# Substitutions in an antibody Fv against a RES family NAD+ phosphorylase

The target is a RES family NAD+ phosphorylase from Spirosomataceae, possibly one domain of it.

Target sequence: MLLYRIADNRFAGDLSGTGGLFVSGRWHRQGTRIVYLASSVPLAMLEVLVHTPRRPEGRSLVTVELPDSASVLTVNPDALPKNWRSFPYIDELADMTEQWIAEGKTWLFKIPSAPCPTEFNYLLNPLHQEHSTLRIVSIDPYSFDERLK

Starting Fv, numbered sequentially along each chain: VH: DVQLQESGPSLVKPSQTLSLTCSVTGDSIKKGSWSWIRKFPGNRLEYMGYVAKFGLFNYNPSLKSRISITRDTSKNQYYLDLNSVTTEDTATYYCANSTDLYWGQGTLVTVSA VL: DIVLTQSPATLSVTPGNSVSLSCRASQSVDKDLHWYQQKSHESPRLLIKYADESVSGIPSRFSGSGSGTDFTLSINSVETEDFGMYFCQQDFSSIETFGGGTKLEIK

All structures and outcomes here come from computational predictions of the binding interface, not from measurements.

## 1. VL Ser93→Leu

Is VL Ser93→Leu a good idea or a bad one for binding?

Neither, really: predicted binding holds steady. In CDR-L3, serine only grazes target Lys105, while leucine rests against target Gln129. The new contact brings no clear gain, so the starting Fv remains the parent, the best design so far and the basis for the next.

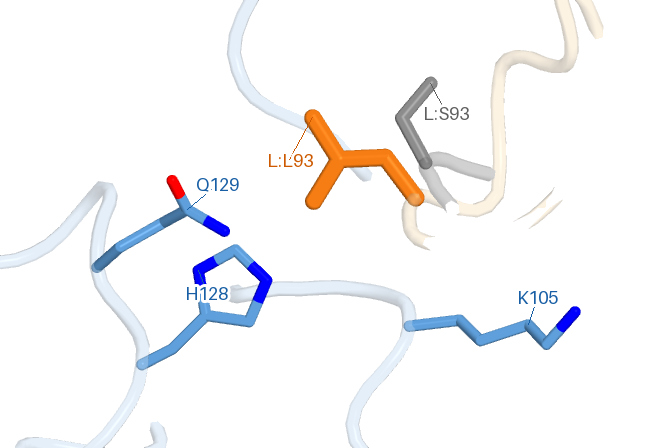
VL Ser93→Leu, with the old side chain in gray, the new one in orange, and target Lys105, His128 and Gln129 in blue. In every panel, a dashed line is a polar contact in that particular model; the text goes by what most predictions agree on, which may be fewer bonds.

## 2. VH Phe57→Tyr

If the binder carried VH Phe57→Tyr, would its binding get stronger?

No, it is predicted to stay about the same. Either CDR-H2 residue makes a backbone-to-backbone hydrogen bond with Thr74, on a target strand, and lies against target Thr74 and Asn76. The hydroxyl seems to add little, and the parent stays.

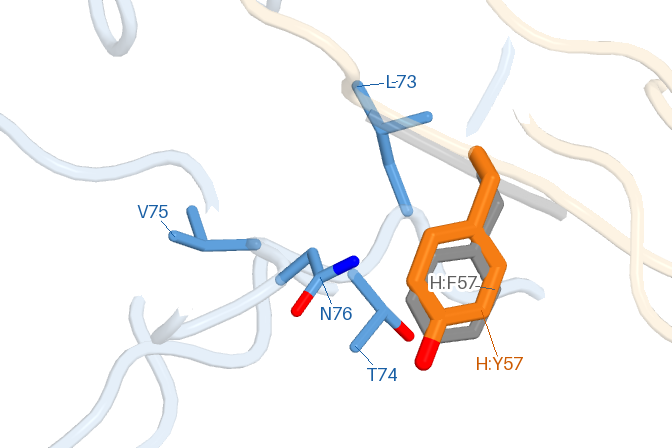
VH Phe57→Tyr beside target Thr74 and Asn76.

## 3. VH Asn58→Gln with substitutions in CDR-L3

Does a design with VH Asn58→Gln, VL Asp91→Glu, VL Phe92→Tyr and VL Ser93→Tyr hold the target more tightly?

Seemingly not; its predicted grip loosens sharply. In the parent, VH Asn58 hydrogen-bonds to the backbone of target Val72, and the VL Asp91 backbone to target Lys105. VL Phe92 and Ser93 brush that lysine, the former also grazing target Gln129.

Every replacement is larger, so crowding is possible, but the complex cannot be modelled reliably and no single substitution can be blamed. None is kept.

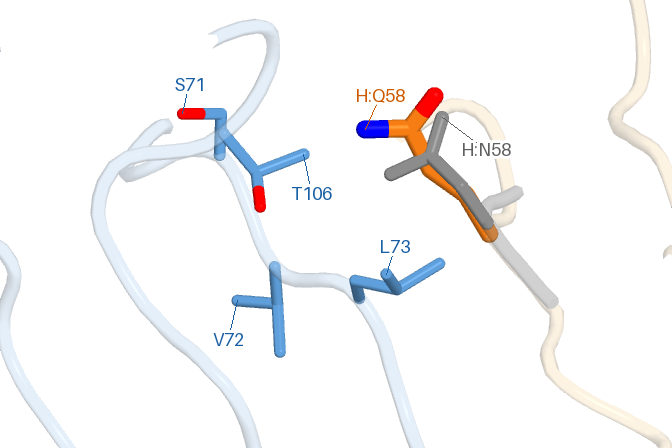
VH Asn58→Gln near target Ser71, Val72 and Thr106.

## 4. VH Leu56→Arg

What happens to binding with VH Leu56→Arg?

It is predicted to fall steeply. This CDR-H2 leucine nestles against Leu73, Val75 and Phe109, a hydrophobic patch on the target. With arginine, no dependable binding arrangement emerges, plausibly because burying a long, charged side chain there is costly. Leucine stays.

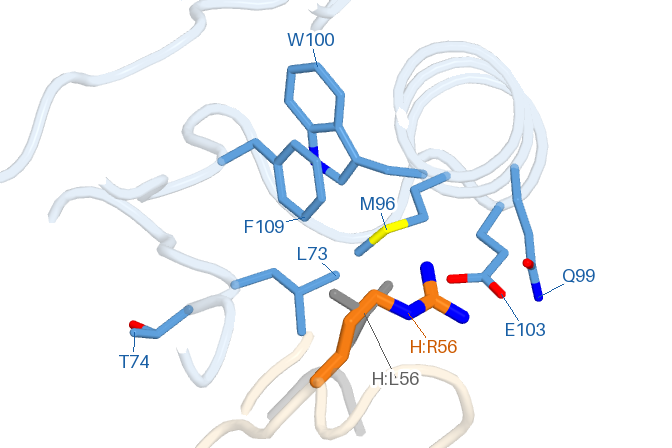
VH Leu56→Arg among target Leu73, Met96 and Phe109.

## 5. VH Phe54→Trp

What is the binding consequence of VH Phe54→Trp?

Enhanced binding, by prediction. Phenylalanine in CDR-H2 lies against Glu92, Asp95 and Met96 on a target helix. Tryptophan keeps those contacts, reaches target Gln99 and hydrogen-bonds to target Glu92. Its larger ring system and NH donor probably explain the gain, and this design becomes the parent.

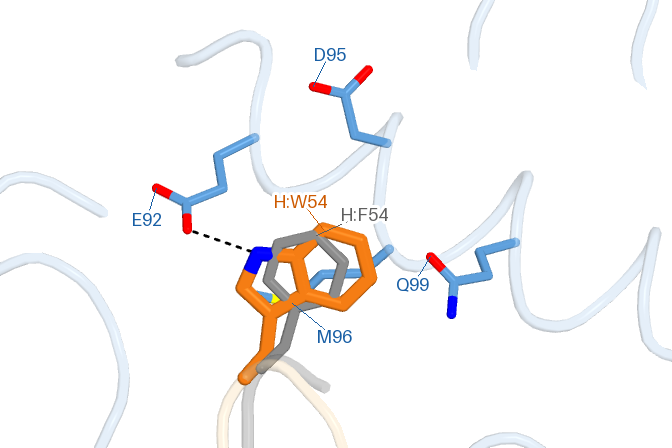
VH Phe54→Trp with target Glu92, Asp95, Met96 and Gln99.

## 6. VH Phe57→Tyr and Asn58→Tyr with substitutions in VL

Is combining VH Phe57→Tyr, VH Asn58→Tyr, VL Asp30→Lys and VL Ser94→Ala a good idea or a bad one?

A good one in the model, where affinity rises. VH Tyr58 trades asparagine's hydrogen bond to the target Val72 backbone for packing against target Ser71 and Thr106. VH Tyr57 keeps phenylalanine's contacts, and VL Ala94 meets target Lys105 as serine does. VL position 30, in CDR-L1, has no lasting contact either way.

The contacts change most at VH position 58, but the gain belongs to the set. All four substitutions pass into the new parent.

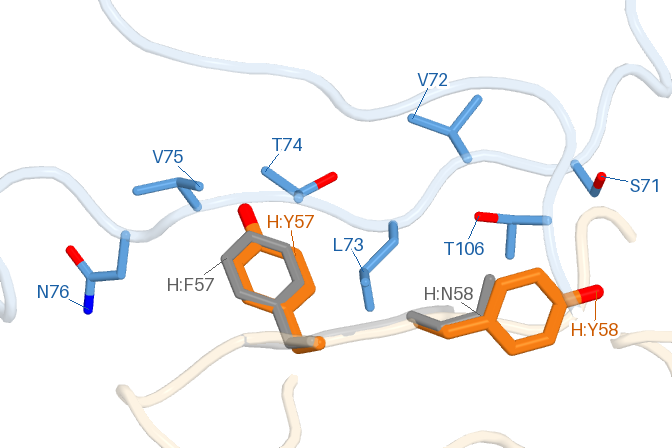
VH Phe57→Tyr and Asn58→Tyr alongside target Ser71, Thr74, Asn76 and Thr106.

## 7. VL Phe92→Lys

Would binding strengthen if the binder carried VL Phe92→Lys?

No, computed binding stays much the same. In this parent, phenylalanine leans on target Gln129, whereas lysine only skims target Lys105. The ring's contact appears dispensable, but the substitution is not adopted.

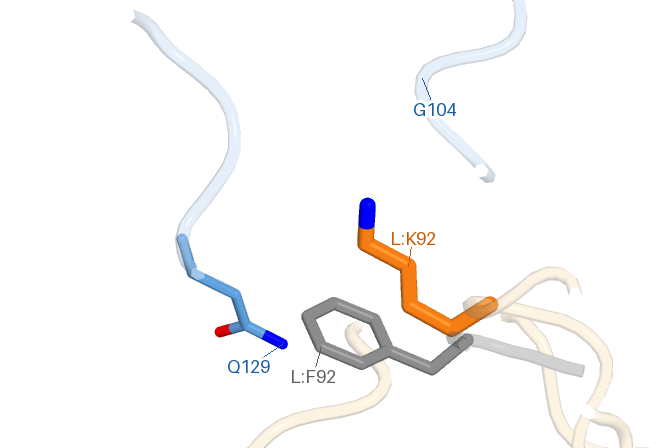
VL Phe92→Lys near target Gly104 and Gln129.

## 8. VL Ala94→Glu with substitutions in CDR-H2

Does the Fv hold on more tightly with VH Gly55→Glu, VH Leu56→Ile, VH Tyr57→Trp and VL Ala94→Glu?

Seemingly not; its modelled grip is far weaker. In the parent, VH Gly55 grazes target Thr74 and Asn76, VH Leu56 covers the hydrophobic patch, VH Tyr57 pairs with target Thr74, and VL Ala94 touches target Lys105.

The new design cannot be placed on the target with confidence. Reshaping three consecutive CDR-H2 residues may spoil a close fit, though the VL glutamate could also contribute. The parent stands.

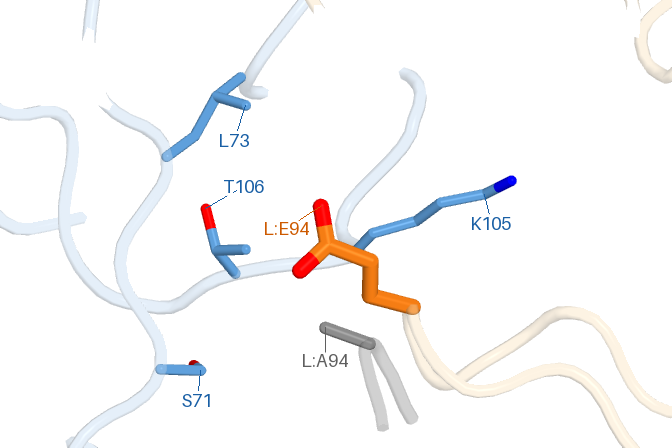
VL Ala94→Glu near target Lys105 and Thr106.

## 9. VH Tyr58→Leu

What happens to binding with VH Tyr58→Leu?

It is expected to stay put. Tyrosine sits against target Ser71 and Thr106, while leucine makes only glancing contact with target Val72, Leu73 and Thr106. A ring seems unnecessary here, although the parent keeps it.

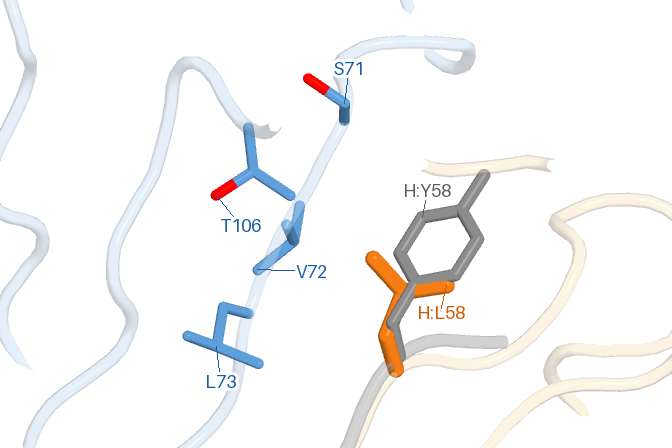
VH Tyr58→Leu with target Ser71, Val72, Leu73 and Thr106.

## 10. VH Tyr57→Ser

In short, what does VH Tyr57→Ser mean for binding?

Greatly reduced binding, as predicted. Tyrosine supplies both the backbone bond to target Thr74 and packing against target Thr74 and Asn76. With serine, the Fv finds no reliable placement, suggesting that the ring helps seat the loop. Tyrosine stays.

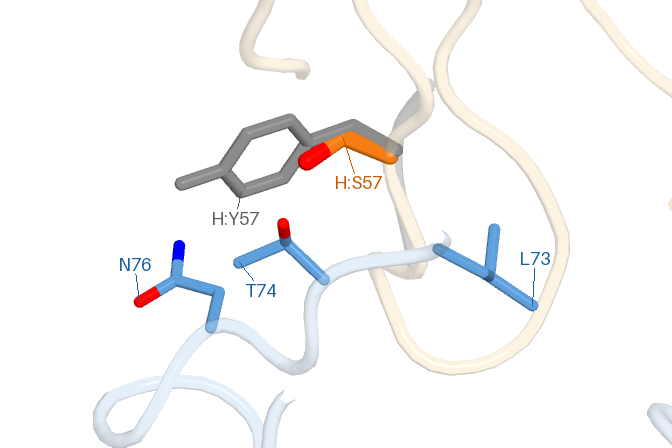
VH Tyr57→Ser beside target Leu73, Thr74 and Asn76.

## 11. VH Tyr58→Thr

VH Tyr58→Thr: good idea or bad idea for binding?

Neither; modelled affinity holds steady. Threonine gives up the packing against target Ser71 and Thr106 but hydrogen-bonds to the target Val72 backbone, as the original asparagine does. The position seems to accept quite different side chains. The parent is unchanged.

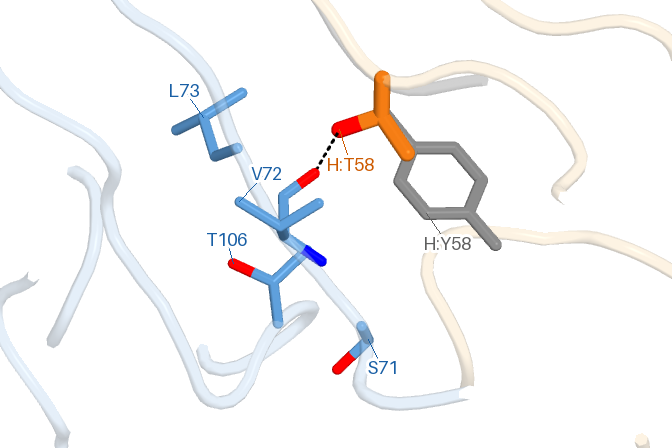
VH Tyr58→Thr near target Ser71, Val72 and Thr106.

## 12. VH Tyr57→Gln

If the binder carried VH Tyr57→Gln, would it bind more strongly?

No, binding is predicted to weaken instead. Glutamine preserves the backbone bond to target Thr74 but loses the packing against target Thr74 and Asn76. Neighbouring VH Tyr58 also loses its contact with target Ser71. Backbone pairing apparently needs support from a ring, and tyrosine is retained.

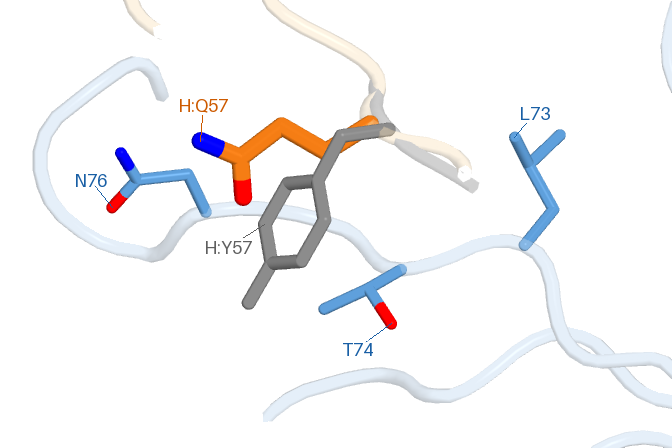
VH Tyr57→Gln beside target Thr74 and Asn76.

## 13. VL Asp91→Ala

Does the VL Asp91→Ala design hold the target more tightly?

Seemingly not; its computed grip stays similar. Both residues hydrogen-bond to target Lys105 through their backbone, which may be why losing the carboxylate costs little. The parent keeps aspartate.

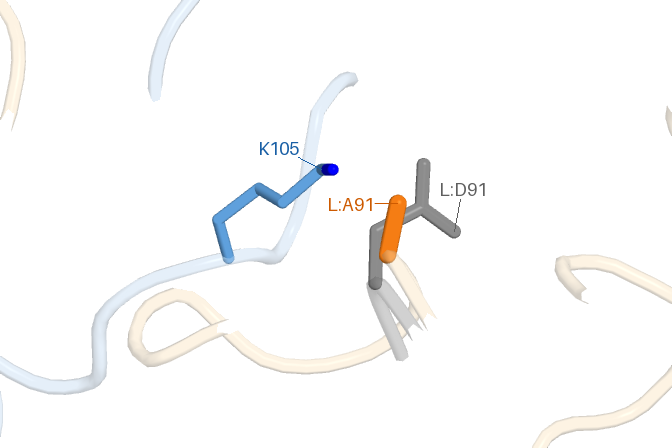
VL Asp91→Ala next to target Lys105.

## 14. VH Trp54→Tyr with substitutions in CDR-H2 and CDR-L3

What happens to binding with VH Trp54→Tyr, VH Tyr57→Phe, VH Tyr58→Leu and VL Ala94→Ser together?

It is predicted to drop a long way. VH Tyr54 retains only target Met96, losing the hydrogen bond to target Glu92 and the wider packing along the helix. VH Leu58 makes only light contacts, while VH Phe57 and VL Ser94 keep those of their predecessors.

Losing tryptophan is the likeliest cause, since VH Tyr58→Leu alone changes little, but this design does not isolate it. Nothing is carried forward.

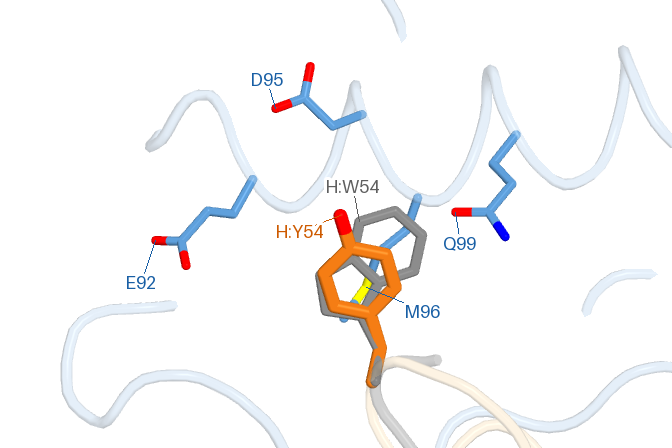
VH Trp54→Tyr with target Glu92, Asp95, Met96 and Gln99.

## 15. VL Asp91→Ser with substitutions in CDR-H1 and CDR-L1

What is the combined consequence of VH Gly32→Asp, VH Trp34→Leu, VL Asp32→Asn and VL Asp91→Ser?

Reduced binding, in the model. VL Ser91 loses the backbone bond to target Lys105 and merely brushes it, although VL Glu96 gains a salt bridge to that lysine. The other three positions have no persistent target contact before or after. They might affect loop shape, but the contacts cannot settle the cause. The parent stays.

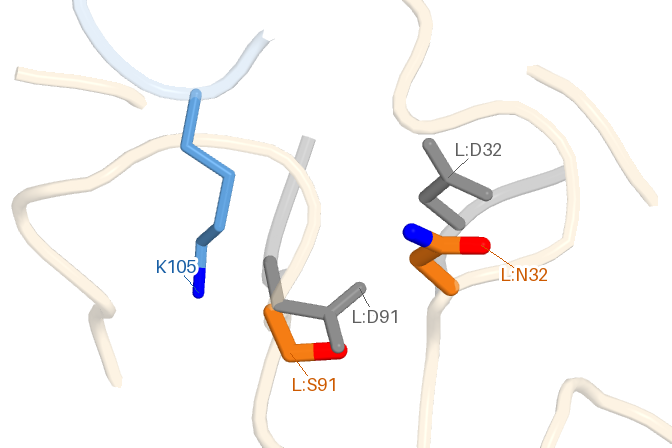
VL Asp91→Ser and Asp32→Asn with target Lys105.

## 16. VH Tyr57→Phe

Is VH Tyr57→Phe good or bad for binding?

Neither, really; predicted affinity is about level. Phenylalanine keeps the backbone bond to target Thr74 and the packing against target Thr74 and Asn76. As in design 2, the hydroxyl appears optional. Tyrosine remains in the parent.

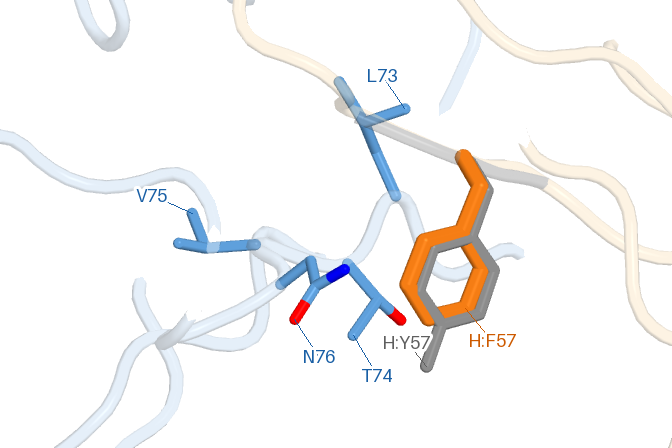
VH Tyr57→Phe alongside target Thr74, Val75 and Asn76.

## 17. VL Ser93→Leu

If the present parent carried VL Ser93→Leu, would its binding get stronger?

Yes, it is predicted to strengthen. As in design 1, a faint contact with target Lys105 gives way to packing against target Gln129. This time, other contacts also appear: VL Gln27 hydrogen-bonds to target Gln129, VL Asp91 forms a salt bridge with target Lys105, and framework VH Lys64 hydrogen-bonds to the backbone of target Asp68.

The substitutions adopted since design 1 may seat the Fv so that leucine can help. This one is kept.

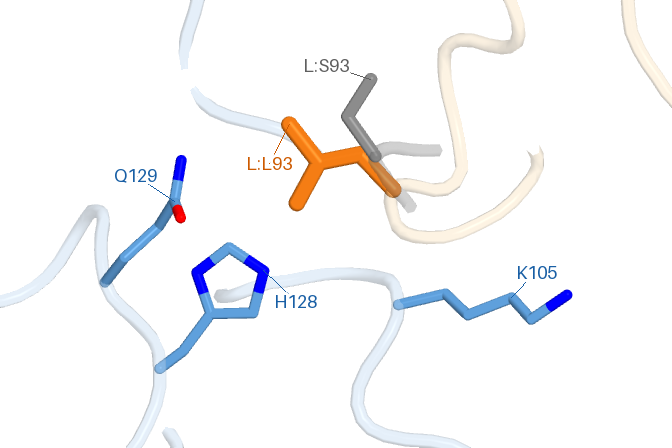
VL Ser93→Leu with target Lys105, His128 and Gln129.

## What does this target want from a binder?

Design 17 is the best overall, with predicted binding far better than that of the starting Fv. It carries VH Phe54→Trp, Phe57→Tyr and Asn58→Tyr, together with VL Asp30→Lys, Ser93→Leu and Ser94→Ala.

Final sequence: VH: DVQLQESGPSLVKPSQTLSLTCSVTGDSIKKGSWSWIRKFPGNRLEYMGYVAKWGLYYYNPSLKSRISITRDTSKNQYYLDLNSVTTEDTATYYCANSTDLYWGQGTLVTVSA VL: DIVLTQSPATLSVTPGNSVSLSCRASQSVKKDLHWYQQKSHESPRLLIKYADESVSGIPSRFSGSGSGTDFTLSINSVETEDFGMYFCQQDFLAIETFGGGTKLEIK

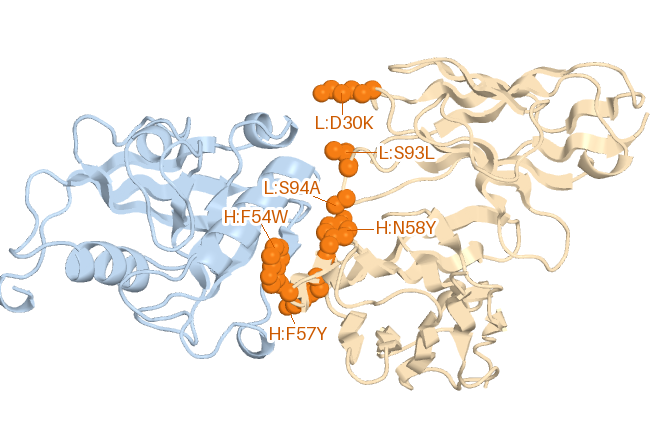
The whole final complex, with the target in pale blue, the binder in pale orange and side chains that differ from the start as orange spheres.

The predictions favor an interface carried by CDR-H2. That means tryptophan at VH 54 against the target helix, leucine at VH 56 on the hydrophobic patch, and phenylalanine or tyrosine at VH 57 over target Thr74 and Asn76. VH 58 is more permissive, with tyrosine, leucine and threonine faring alike.

In CDR-L3, they favor keeping the backbone bond from VL 91 to target Lys105 and placing leucine at VL 93 against target Gln129. That leucine helps only in the later parent, so a neutral substitution can be worth retesting.

The predictions disfavor arginine at VH 56 and serine or glutamine at VH 57. Combinations that remove VH Trp54, rebuild VH 55 to 57 or enlarge VL 91 to 93 also fare badly, though the share of each substitution remains unknown.